The target is a lasso peptide biosynthesis PqqD family chaperone from Clostridium.

Target sequence: MVSKLISLDSIVSQKEDVDVTELNKEKIMMDLDKGKYFMLNETGSAIWDTINEPKSVSEIIESIIKEYDIDRETCESTVLEYLEKLRHEEIVFIN

Starting antibody Fv, numbered sequentially along each chain: VH: EVQLVESGGGLVQPGGSLRLSCAASGFTFSDGIMHWVRKAPGKGLEWVARINLFLGVPRYADSVKGRFTISADTSKNTAYLQMNSLRAEDTAVYYCSRQEFGGGGRGQYWGQGTLVTVSS VL: DIQMTQSPSSLSASVGDRVTITCRASQDILDKLAWYQEKPGKAPKLLIYSADTLQSGVPSRFSGSRSGTDFTLTISSLQPEDFATYYCQQSYAVPRTFGQGTKVEIK

In silico complex, binder last:
């Protein structure tokens, strides 16, 4: 699989049919196909919630900035780093 | 040996309620997903609902949302489908089916089915 | 919802024939497709999962394949016990959806 750099115009989507429950602003998520579960911290949970429909990375960043007191540069690097981790776990797809 | 046994089907008037049961044996109950699938007369198979028995997360087809509730009692190794506000189009044989975690989404195990007839 | 368009709706065949049934998904579902066999009065029986993986205990005359969003079930040499209705099902997204079914009948 050829890995492409994630850019601001990359489209991010959730893996379908992932079961999610919440505990204290964090998420417990289960990839049913692999039979594995994951914890998302508050940051990962916020990113996950913004991509309930496919969105560009720039749209994700705008959504996070609206809700949190964070500068754009920090938000951008944090979002890109986290999306790479989620792509590695194969629970998001980057188009 | 893995067994799934449905019960609770019967004849009911439109607007009525029934509760279906799926008694399970031969595996660790909470390590999987239970599905309900139905087959109406003259029609194909239709997925109805499922419940993640580890997390307790249910999911439903649009045709039954708000009317049907899937649940489970792990102490009895039994899944349930509570069917309210029944309509004639809900008439079908209802099957429960077991999906193991990590099994590629497959429905390997099925019960024999239980008939629900919704008629005046 | 993801529509699964199955064709043909029915076919007539003789014992020994090669039978091919197709199923097209309305969007990408990766390999999350299963094939089921249904006989009157019996629960569905899983034949193929993950598009091309044969379920344990299923005869090797059954096979599955994928090309993009087009999926195929093949019975290489039809046997008397294979006259049944066949369904594809996607398990990629909720709600899970079945094709309309293909009835395989004796010619």
């Amino acid at each position: 699989m050829v890995s492409k750099l994630i850019s601001l115009d990359s489209i991010v989507s959730q893996k379908e049919d992932v079961d999610v429950t919440e505990l204290n602003k964090e998420k417990i998520m289960m990839d049913l196909d692999k039979g594995k579960y994951f914890m998302l911290n508050e940051t990962g949970s916020a990113i996950w919630d913004t991509i309930n429909e496919p969105k560009s990375v720039s749209e994700i960043i705008e959504s996070i900035i609206k809700e949190y007191d964070i500068d754009r540069e920090t938000c951008e690097s944090t979002v890109l780093e986290y999306l790479e981790k989620l792509r590695h776990e194969e629970i998001v797809f980057i188009n | 040996e893995v067994q799934l046994v449905e019960s609770g089907g019967g004849l009911v008037q439109p607007g009525g309620s029934l509760r279906l049961s799926c008694a399970a044996s031969g595996f660790t109950f909470s390590d999987g997903i239970m599905h309900w699938v139905r087959k109406a007369p003259g029609k194909g198979l239709e997925w109805v609902a499922r419940i993640n028995l580890f997390l307790g997360v249910p999911r439903y087809a649009d045709s039954v949302k708000g009317r049907f509730t899937i649940s489970a009692d792990t102490s009895k190794n039994t899944a349930y489908l509570q069917m309210n506000s029944l309509r004639a189009e809900d008439t079908a044989v209802y099957y429960c089916s077991r999906q193991e975690f990590g099994g590629g989404g497959r429905g390997q195990y099925w019960g024999q089915g239980t008939l629900v007839t919704v008629s005046s | 919802d993801i529509q699964m368009t199955q064709s043909p709706s029915s076919l007539s065949a003789s014992v020994g024939d090669r039978v091919t049934i197709t199923c097209r998904a309305s969007q990408d579902i990766l390999d999350k497709l299963a094939w089921y066999q249904e006989k009157p009065g019996k629960a569905p029986k899983l034949l193929i999962y993950s598009a091309d993986t044969l379920q344990s205990g299923v005869p090797s005359r059954f096979s599955g394949s994928r090309s993009g969003t087009d999926f195929t079930l093949t019975i290489s040499s039809l046997q008397p016990e294979d006259f049944a209705t066949y369904y594809c099902q996607q398990s990629y997204a909720v709600p899970r959806t079945f094709g309309q079914g293909t009835k395989v009948e004796i010619k």

All structures and binding effects described here are computed predictions, not experimental measurements.

## Heavy-chain Leu55Lys

What happens when heavy-chain Leu55 becomes lysine? The variant is predicted to bind far more weakly. In CDR-H2, the leucine rests against target Asp19, while the lysine variant cannot be placed reliably. Despite the nearby acid, this position may need a nonpolar side chain.

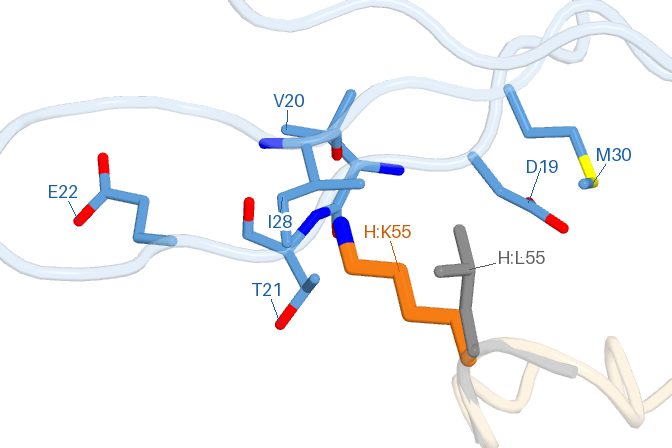
Heavy-chain Leu55Lys overlaid on the baseline pose, with the old side chain gray, the new one orange and target residues, including Asp19 and Met30, blue. In every panel, a dashed line is a polar contact in that particular model; some don't hold up in repeat predictions, and the text doesn't count them.

## Light-chain Arg96Lys

Does exchanging light-chain Arg96 for lysine matter? Yes, predicted binding is tighter. The CDR-L3 arginine has no steady partner, whereas lysine forms a salt bridge with target Asp17. Both are positive, so lysine's smaller head probably fits this spot better. This variant becomes the baseline.

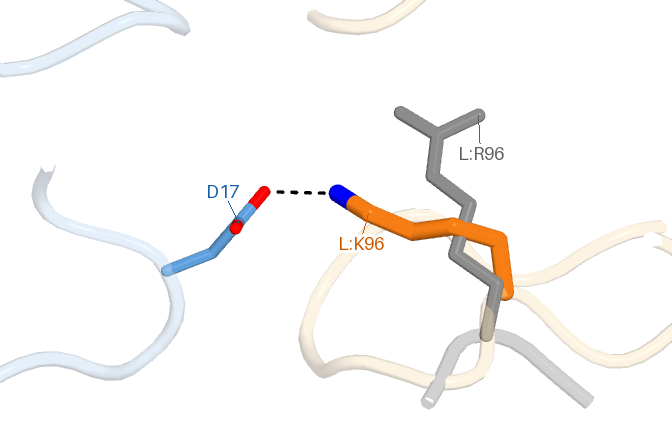
Light-chain Arg96Lys with target Asp17.

## Heavy-chain Arg59Ile

How does heavy-chain Arg59Ile fare? It is predicted to bind much more weakly. The arginine only grazes target Asp17, Val18 and Asp19 in this baseline, yet isoleucine leaves the binding orientation uncertain. Positive charge near these acids may matter even without close contact.

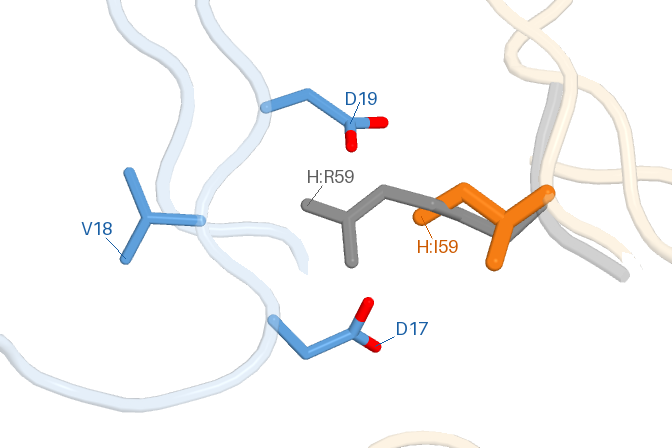
Heavy-chain Arg59Ile overlaid on the baseline pose, with target Asp17, Val18 and Asp19.

## Heavy-chain Asn52Phe

What does phenylalanine do in place of heavy-chain Asn52? Modelled binding becomes far weaker. Asparagine lies against target Asp19 and hydrogen-bonds to it, while the variant has no dependable placement. The ring cannot make that bond and may also be too bulky.

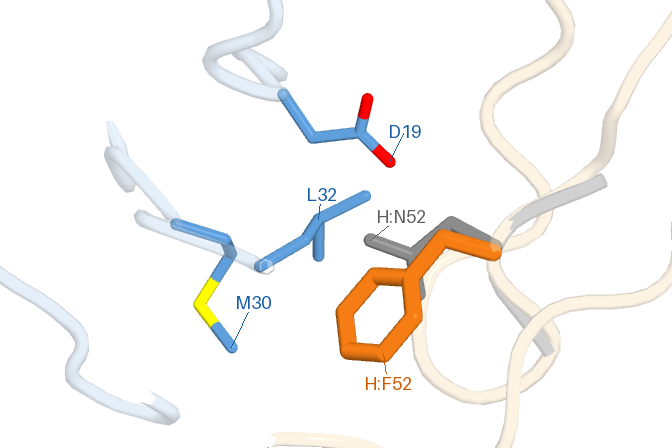
Heavy-chain Asn52Phe with target Asp19, Met30 and Leu32.

## Heavy-chain Gly103Arg

What follows from heavy-chain Gly103Arg in CDR-H3? The antibody is expected to bind far more weakly. Glycine just brushes target Asp33. Arginine could in principle pair with that acid, but no convincing complex emerges, perhaps because the loop needs glycine's small size or flexibility.

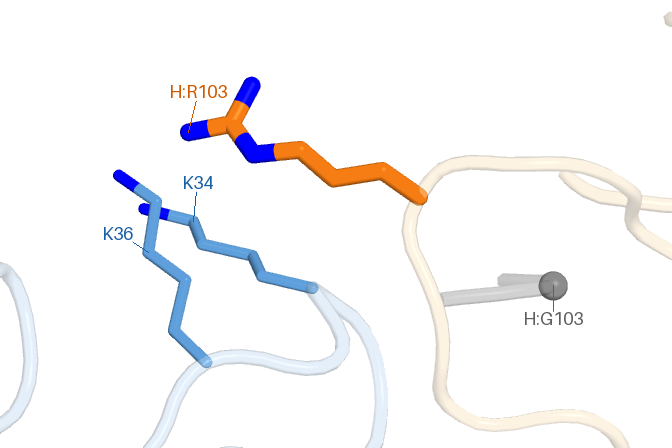
Heavy-chain Gly103Arg overlaid on the baseline pose, with target Lys34 and Lys36.

## Heavy-chain Gly103Lys

And what about heavy-chain Gly103Lys? This too is predicted to bind much more weakly than the baseline. Glycine's glancing contact with target Asp33 again gives way to an uncertain arrangement. Both replacements are long and positive, so bulk, charge or lost flexibility could be responsible.

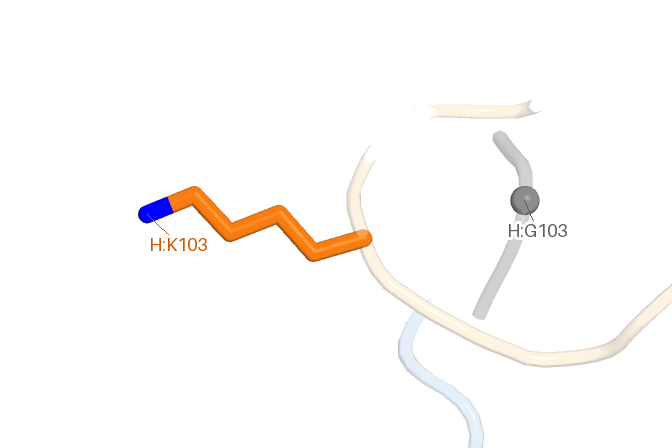
Heavy-chain Gly103Lys overlaid on the baseline pose, with no target residue near enough to draw.

## Heavy-chain Val57Ile

What does one extra carbon do in heavy-chain Val57Ile? The variant is predicted to bind more tightly and becomes the baseline. Both side chains sit against target Asp19, and isoleucine may fill the space better. Elsewhere, light-chain Leu30 gains contact with target Phe93, heavy-chain Leu55 loses its contact with target Asp19, and light-chain Lys32 comes near the like-charged target Lys15. These mixed shifts offer no simple explanation.

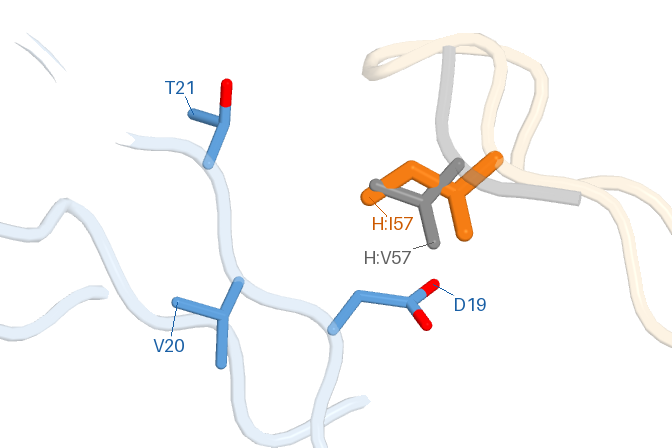
Heavy-chain Val57Ile with target Asp19, Val20 and Thr21.

## Light-chain Tyr92Asn

Does light-chain Tyr92Asn make a difference? Predicted binding is about the same. Tyrosine leans on target Glu16, whereas asparagine only skims Glu16 and Asp17, and light-chain Leu30 loses its packing against target Phe93. The ring seems dispensable, but the baseline keeps it.

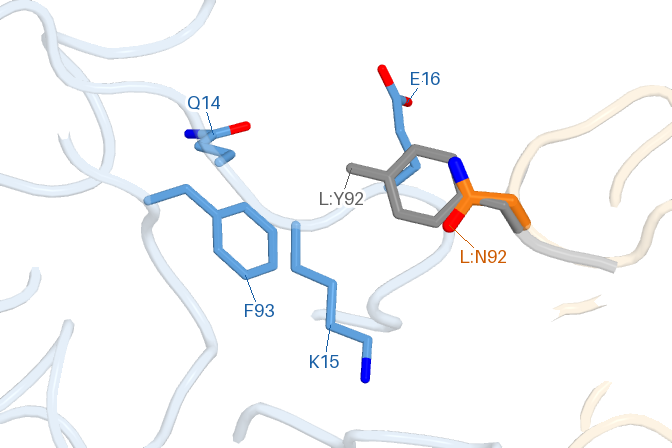
Light-chain Tyr92Asn with target Gln14, Lys15, Glu16 and Phe93.

## Heavy-chain Ile33Leu and Gly107Ser

How do heavy-chain Ile33Leu and Gly107Ser fare together? The variant is predicted to bind more tightly, and both mutations join the baseline. In CDR-H1, leucine meets target Leu32 as isoleucine does, while neither residue at position 107 has a steady target contact. Heavy-chain Leu55 regains target Asp19, and light-chain Leu30 loosens from target Phe93. A better hydrophobic fit at position 33 is plausible, but neither mutation is tested alone.

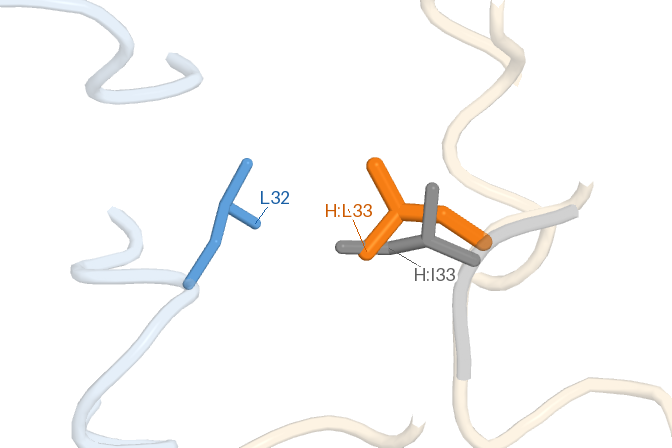
Heavy-chain Ile33Leu with target Leu32.

## Light-chain Leu30Phe

What comes of light-chain Leu30Phe in CDR-L1? Computed binding is essentially unchanged, so leucine stays. It scarcely reaches target Phe93, whereas phenylalanine settles against that ring, and light-chain Tyr92 gains a hydrogen bond to the backbone of target Glu16. These added contacts apparently bring little net benefit.

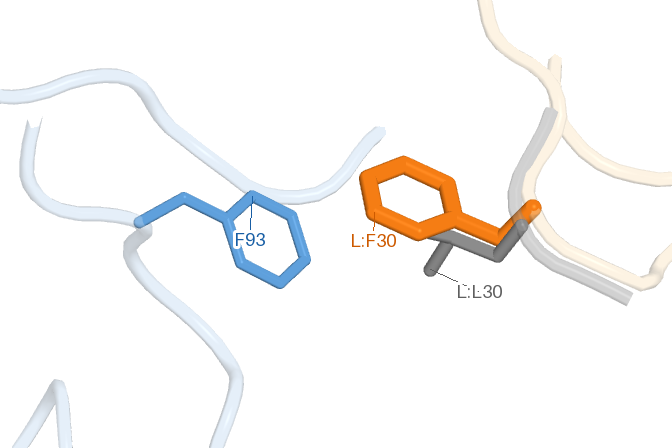
Light-chain Leu30Phe with target Phe93.

## Heavy-chain Arg50Ser and light-chain Tyr92Asp

What if heavy-chain Arg50Ser accompanies light-chain Tyr92Asp? Much weaker binding is predicted, with no trustworthy placement. In the baseline, the arginine forms salt bridges with target Asp17 and Asp19, and the tyrosine contacts target Glu16. Removing those bridges and putting an acid near Glu16 could each hurt, and their effects cannot be separated.

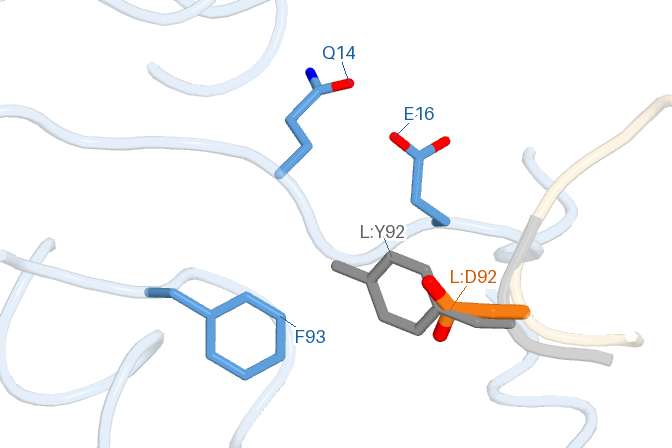
Light-chain Tyr92Asp with target Gln14, Glu16 and Phe93.

## Heavy-chain Arg50Tyr

What is the effect of heavy-chain Arg50Tyr alone? The variant is predicted to bind far more weakly, and its position on the target is unresolved. Tyrosine is large but neutral, so it cannot replace the salt bridges to target Asp17 and Asp19. Charge is probably what this position supplies.

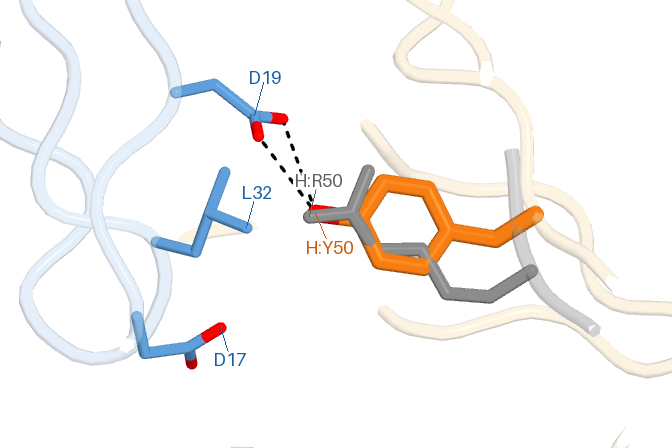
Heavy-chain Arg50Tyr with target Asp17, Asp19 and Leu32.

## Heavy-chain Asn52Gly and Arg59Lys

How does the antibody respond to heavy-chain Asn52Gly with Arg59Lys? It is expected to bind much more weakly. Glycine gives up the hydrogen bond to target Asp19 and hardly touches it, while the salt bridge from position 59 moves from target Asp19 to Asp17. Heavy-chain Phe54, Leu55 and Phe101 gain contacts with target Met30, Thr21 and Gly35, respectively. That packing apparently cannot make up for Asp19 losing two polar partners, though neither mutation can be singled out.

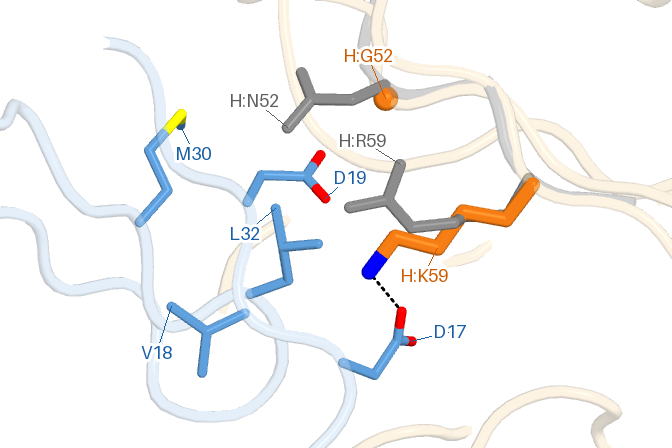
Heavy-chain Asn52Gly and Arg59Lys with target Asp17, Val18, Asp19, Met30 and Leu32.

## Heavy-chain Phe54Tyr and Gly102Leu

Where do heavy-chain Phe54Tyr and Gly102Leu lead? Predicted binding is far weaker, and the complex is poorly defined. In the baseline, phenylalanine lies against target Tyr37, and glycine makes a backbone-to-backbone hydrogen bond with target Leu32. Leucine might obstruct that close approach, or tyrosine's hydroxyl might fit badly.

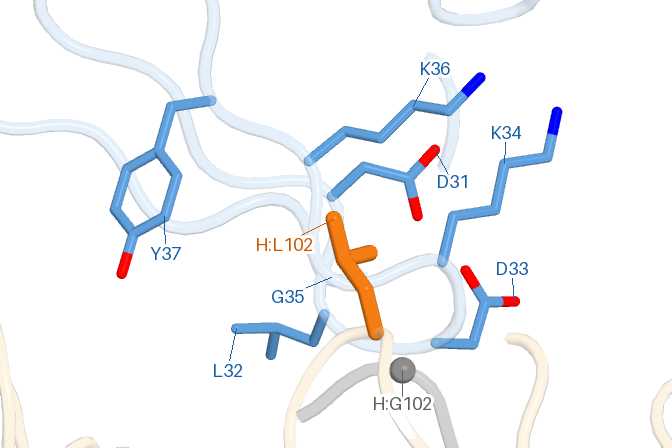
Heavy-chain Gly102Leu overlaid on the baseline pose, with target Asp31 through Tyr37.

## Heavy-chain Leu33Phe and light-chain Lys96Asp

What results from pairing heavy-chain Leu33Phe with light-chain Lys96Asp? The variant is predicted to bind much more weakly and has no reliable orientation. The baseline leucine contacts target Leu32, and the lysine pairs with target Asp17. Phenylalanine may crowd the first site and aspartate may be repelled at the second; either could account for the loss.

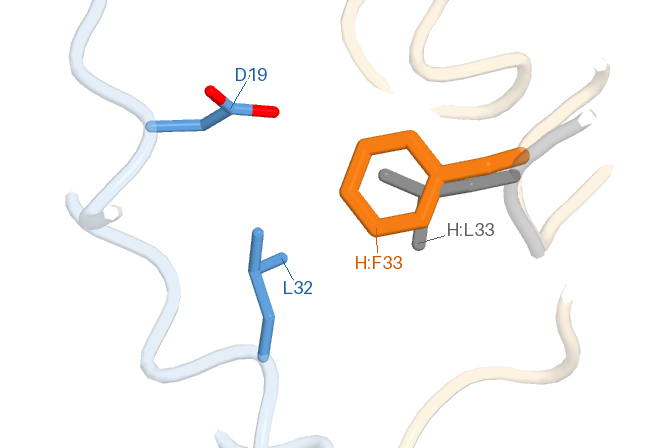
Heavy-chain Leu33Phe with target Asp19 and Leu32.

## Light-chain Lys96Phe

What does a ring do in light-chain Lys96Phe? Modelled binding is far weaker. Phenylalanine still touches target Asp17 but cannot form lysine's salt bridge, while heavy-chain Phe54 gains contact with target Met30. Nonpolar packing seems a poor substitute for the charge pair.

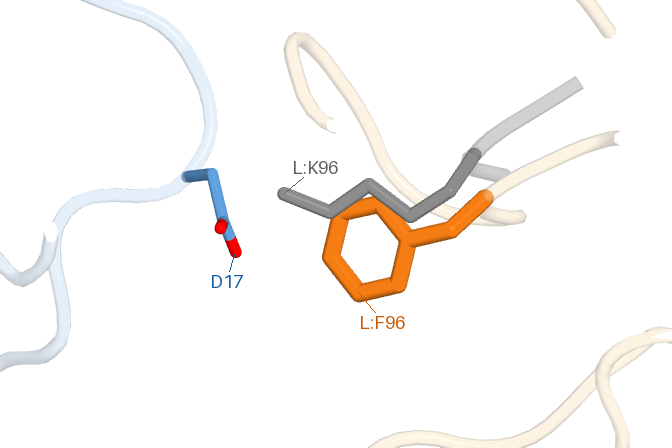
Light-chain Lys96Phe with target Asp17.

## Heavy-chain Asn52Glu and Leu55Phe

What happens with heavy-chain Asn52Glu plus Leu55Phe? The antibody is predicted to bind far more weakly, with no clear way of sitting on the target. The baseline asparagine hydrogen-bonds to target Asp19, and the leucine contacts target Asp19 and Met30. Glutamate may repel Asp19 and phenylalanine may be too large, but their separate contributions are unknown.

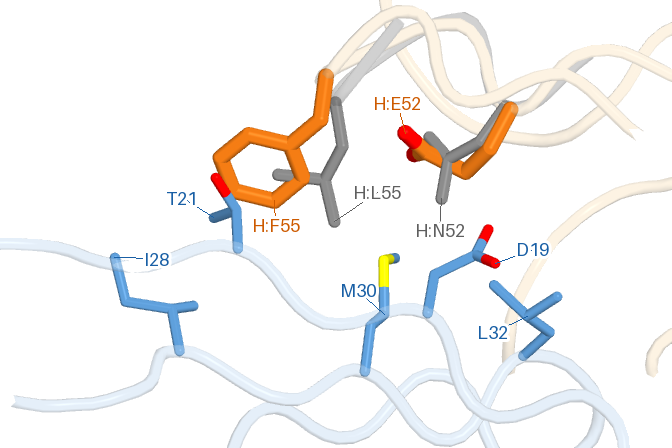
Heavy-chain Asn52Glu and Leu55Phe overlaid on the baseline pose, with target Asp19, Thr21, Ile28, Met30 and Leu32.

## The resulting design

Which design comes out best? It carries light-chain Arg96Lys and heavy-chain Val57Ile, Ile33Leu and Gly107Ser. It is predicted to bind far more tightly than the starting antibody, with a confidently modelled interface.

Final sequence: VH: EVQLVESGGGLVQPGGSLRLSCAASGFTFSDGLMHWVRKAPGKGLEWVARINLFLGIPRYADSVKGRFTISADTSKNTAYLQMNSLRAEDTAVYYCSRQEFGGGGRSQYWGQGTLVTVSS VL: DIQMTQSPSSLSASVGDRVTITCRASQDILDKLAWYQEKPGKAPKLLIYSADTLQSGVPSRFSGSRSGTDFTLTISSLQPEDFATYYCQQSYAVPKTFGQGTKVEIK

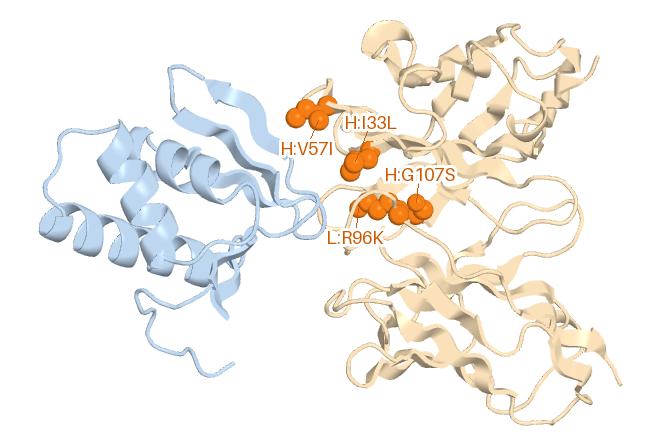
The final complex, with the target pale blue, the antibody pale orange and side chains that differ from the start as orange spheres.

## What the target wants

What do the predictions favor? Chiefly, they favor well-placed positive charges and a hydrogen-bond donor around target Asp17 and Asp19. Heavy-chain Arg50 bridges both acids, light-chain Lys96 pairs with Asp17, and heavy-chain Arg59 and Asn52 hold Asp19.

Around these, they favor aliphatic side chains: heavy-chain Leu33 against target Leu32, and heavy-chain Leu55 and Ile57 against target Asp19. The rings of heavy-chain Phe54 and Phe101 cover target Tyr37, Met30 and Leu32, while heavy-chain Gly102 and Gly104 bond to the backbone of target Leu32 and Asp33. Light-chain Lys32 also pairs with target Asp33, although its contribution is untested. Light-chain positions 30 and 92 each tolerate the neutral replacement tried.

The predictions argue against removing the charges and hydrogen bond that face the target's aspartates, and against lysine at heavy-chain position 55 or a long positive side chain at heavy-chain position 103. Less certainly, because the evidence comes from paired mutations, they also disfavor new acids facing target Glu16, Asp17 or Asp19, and extra bulk at heavy-chain positions 33, 55 and 102.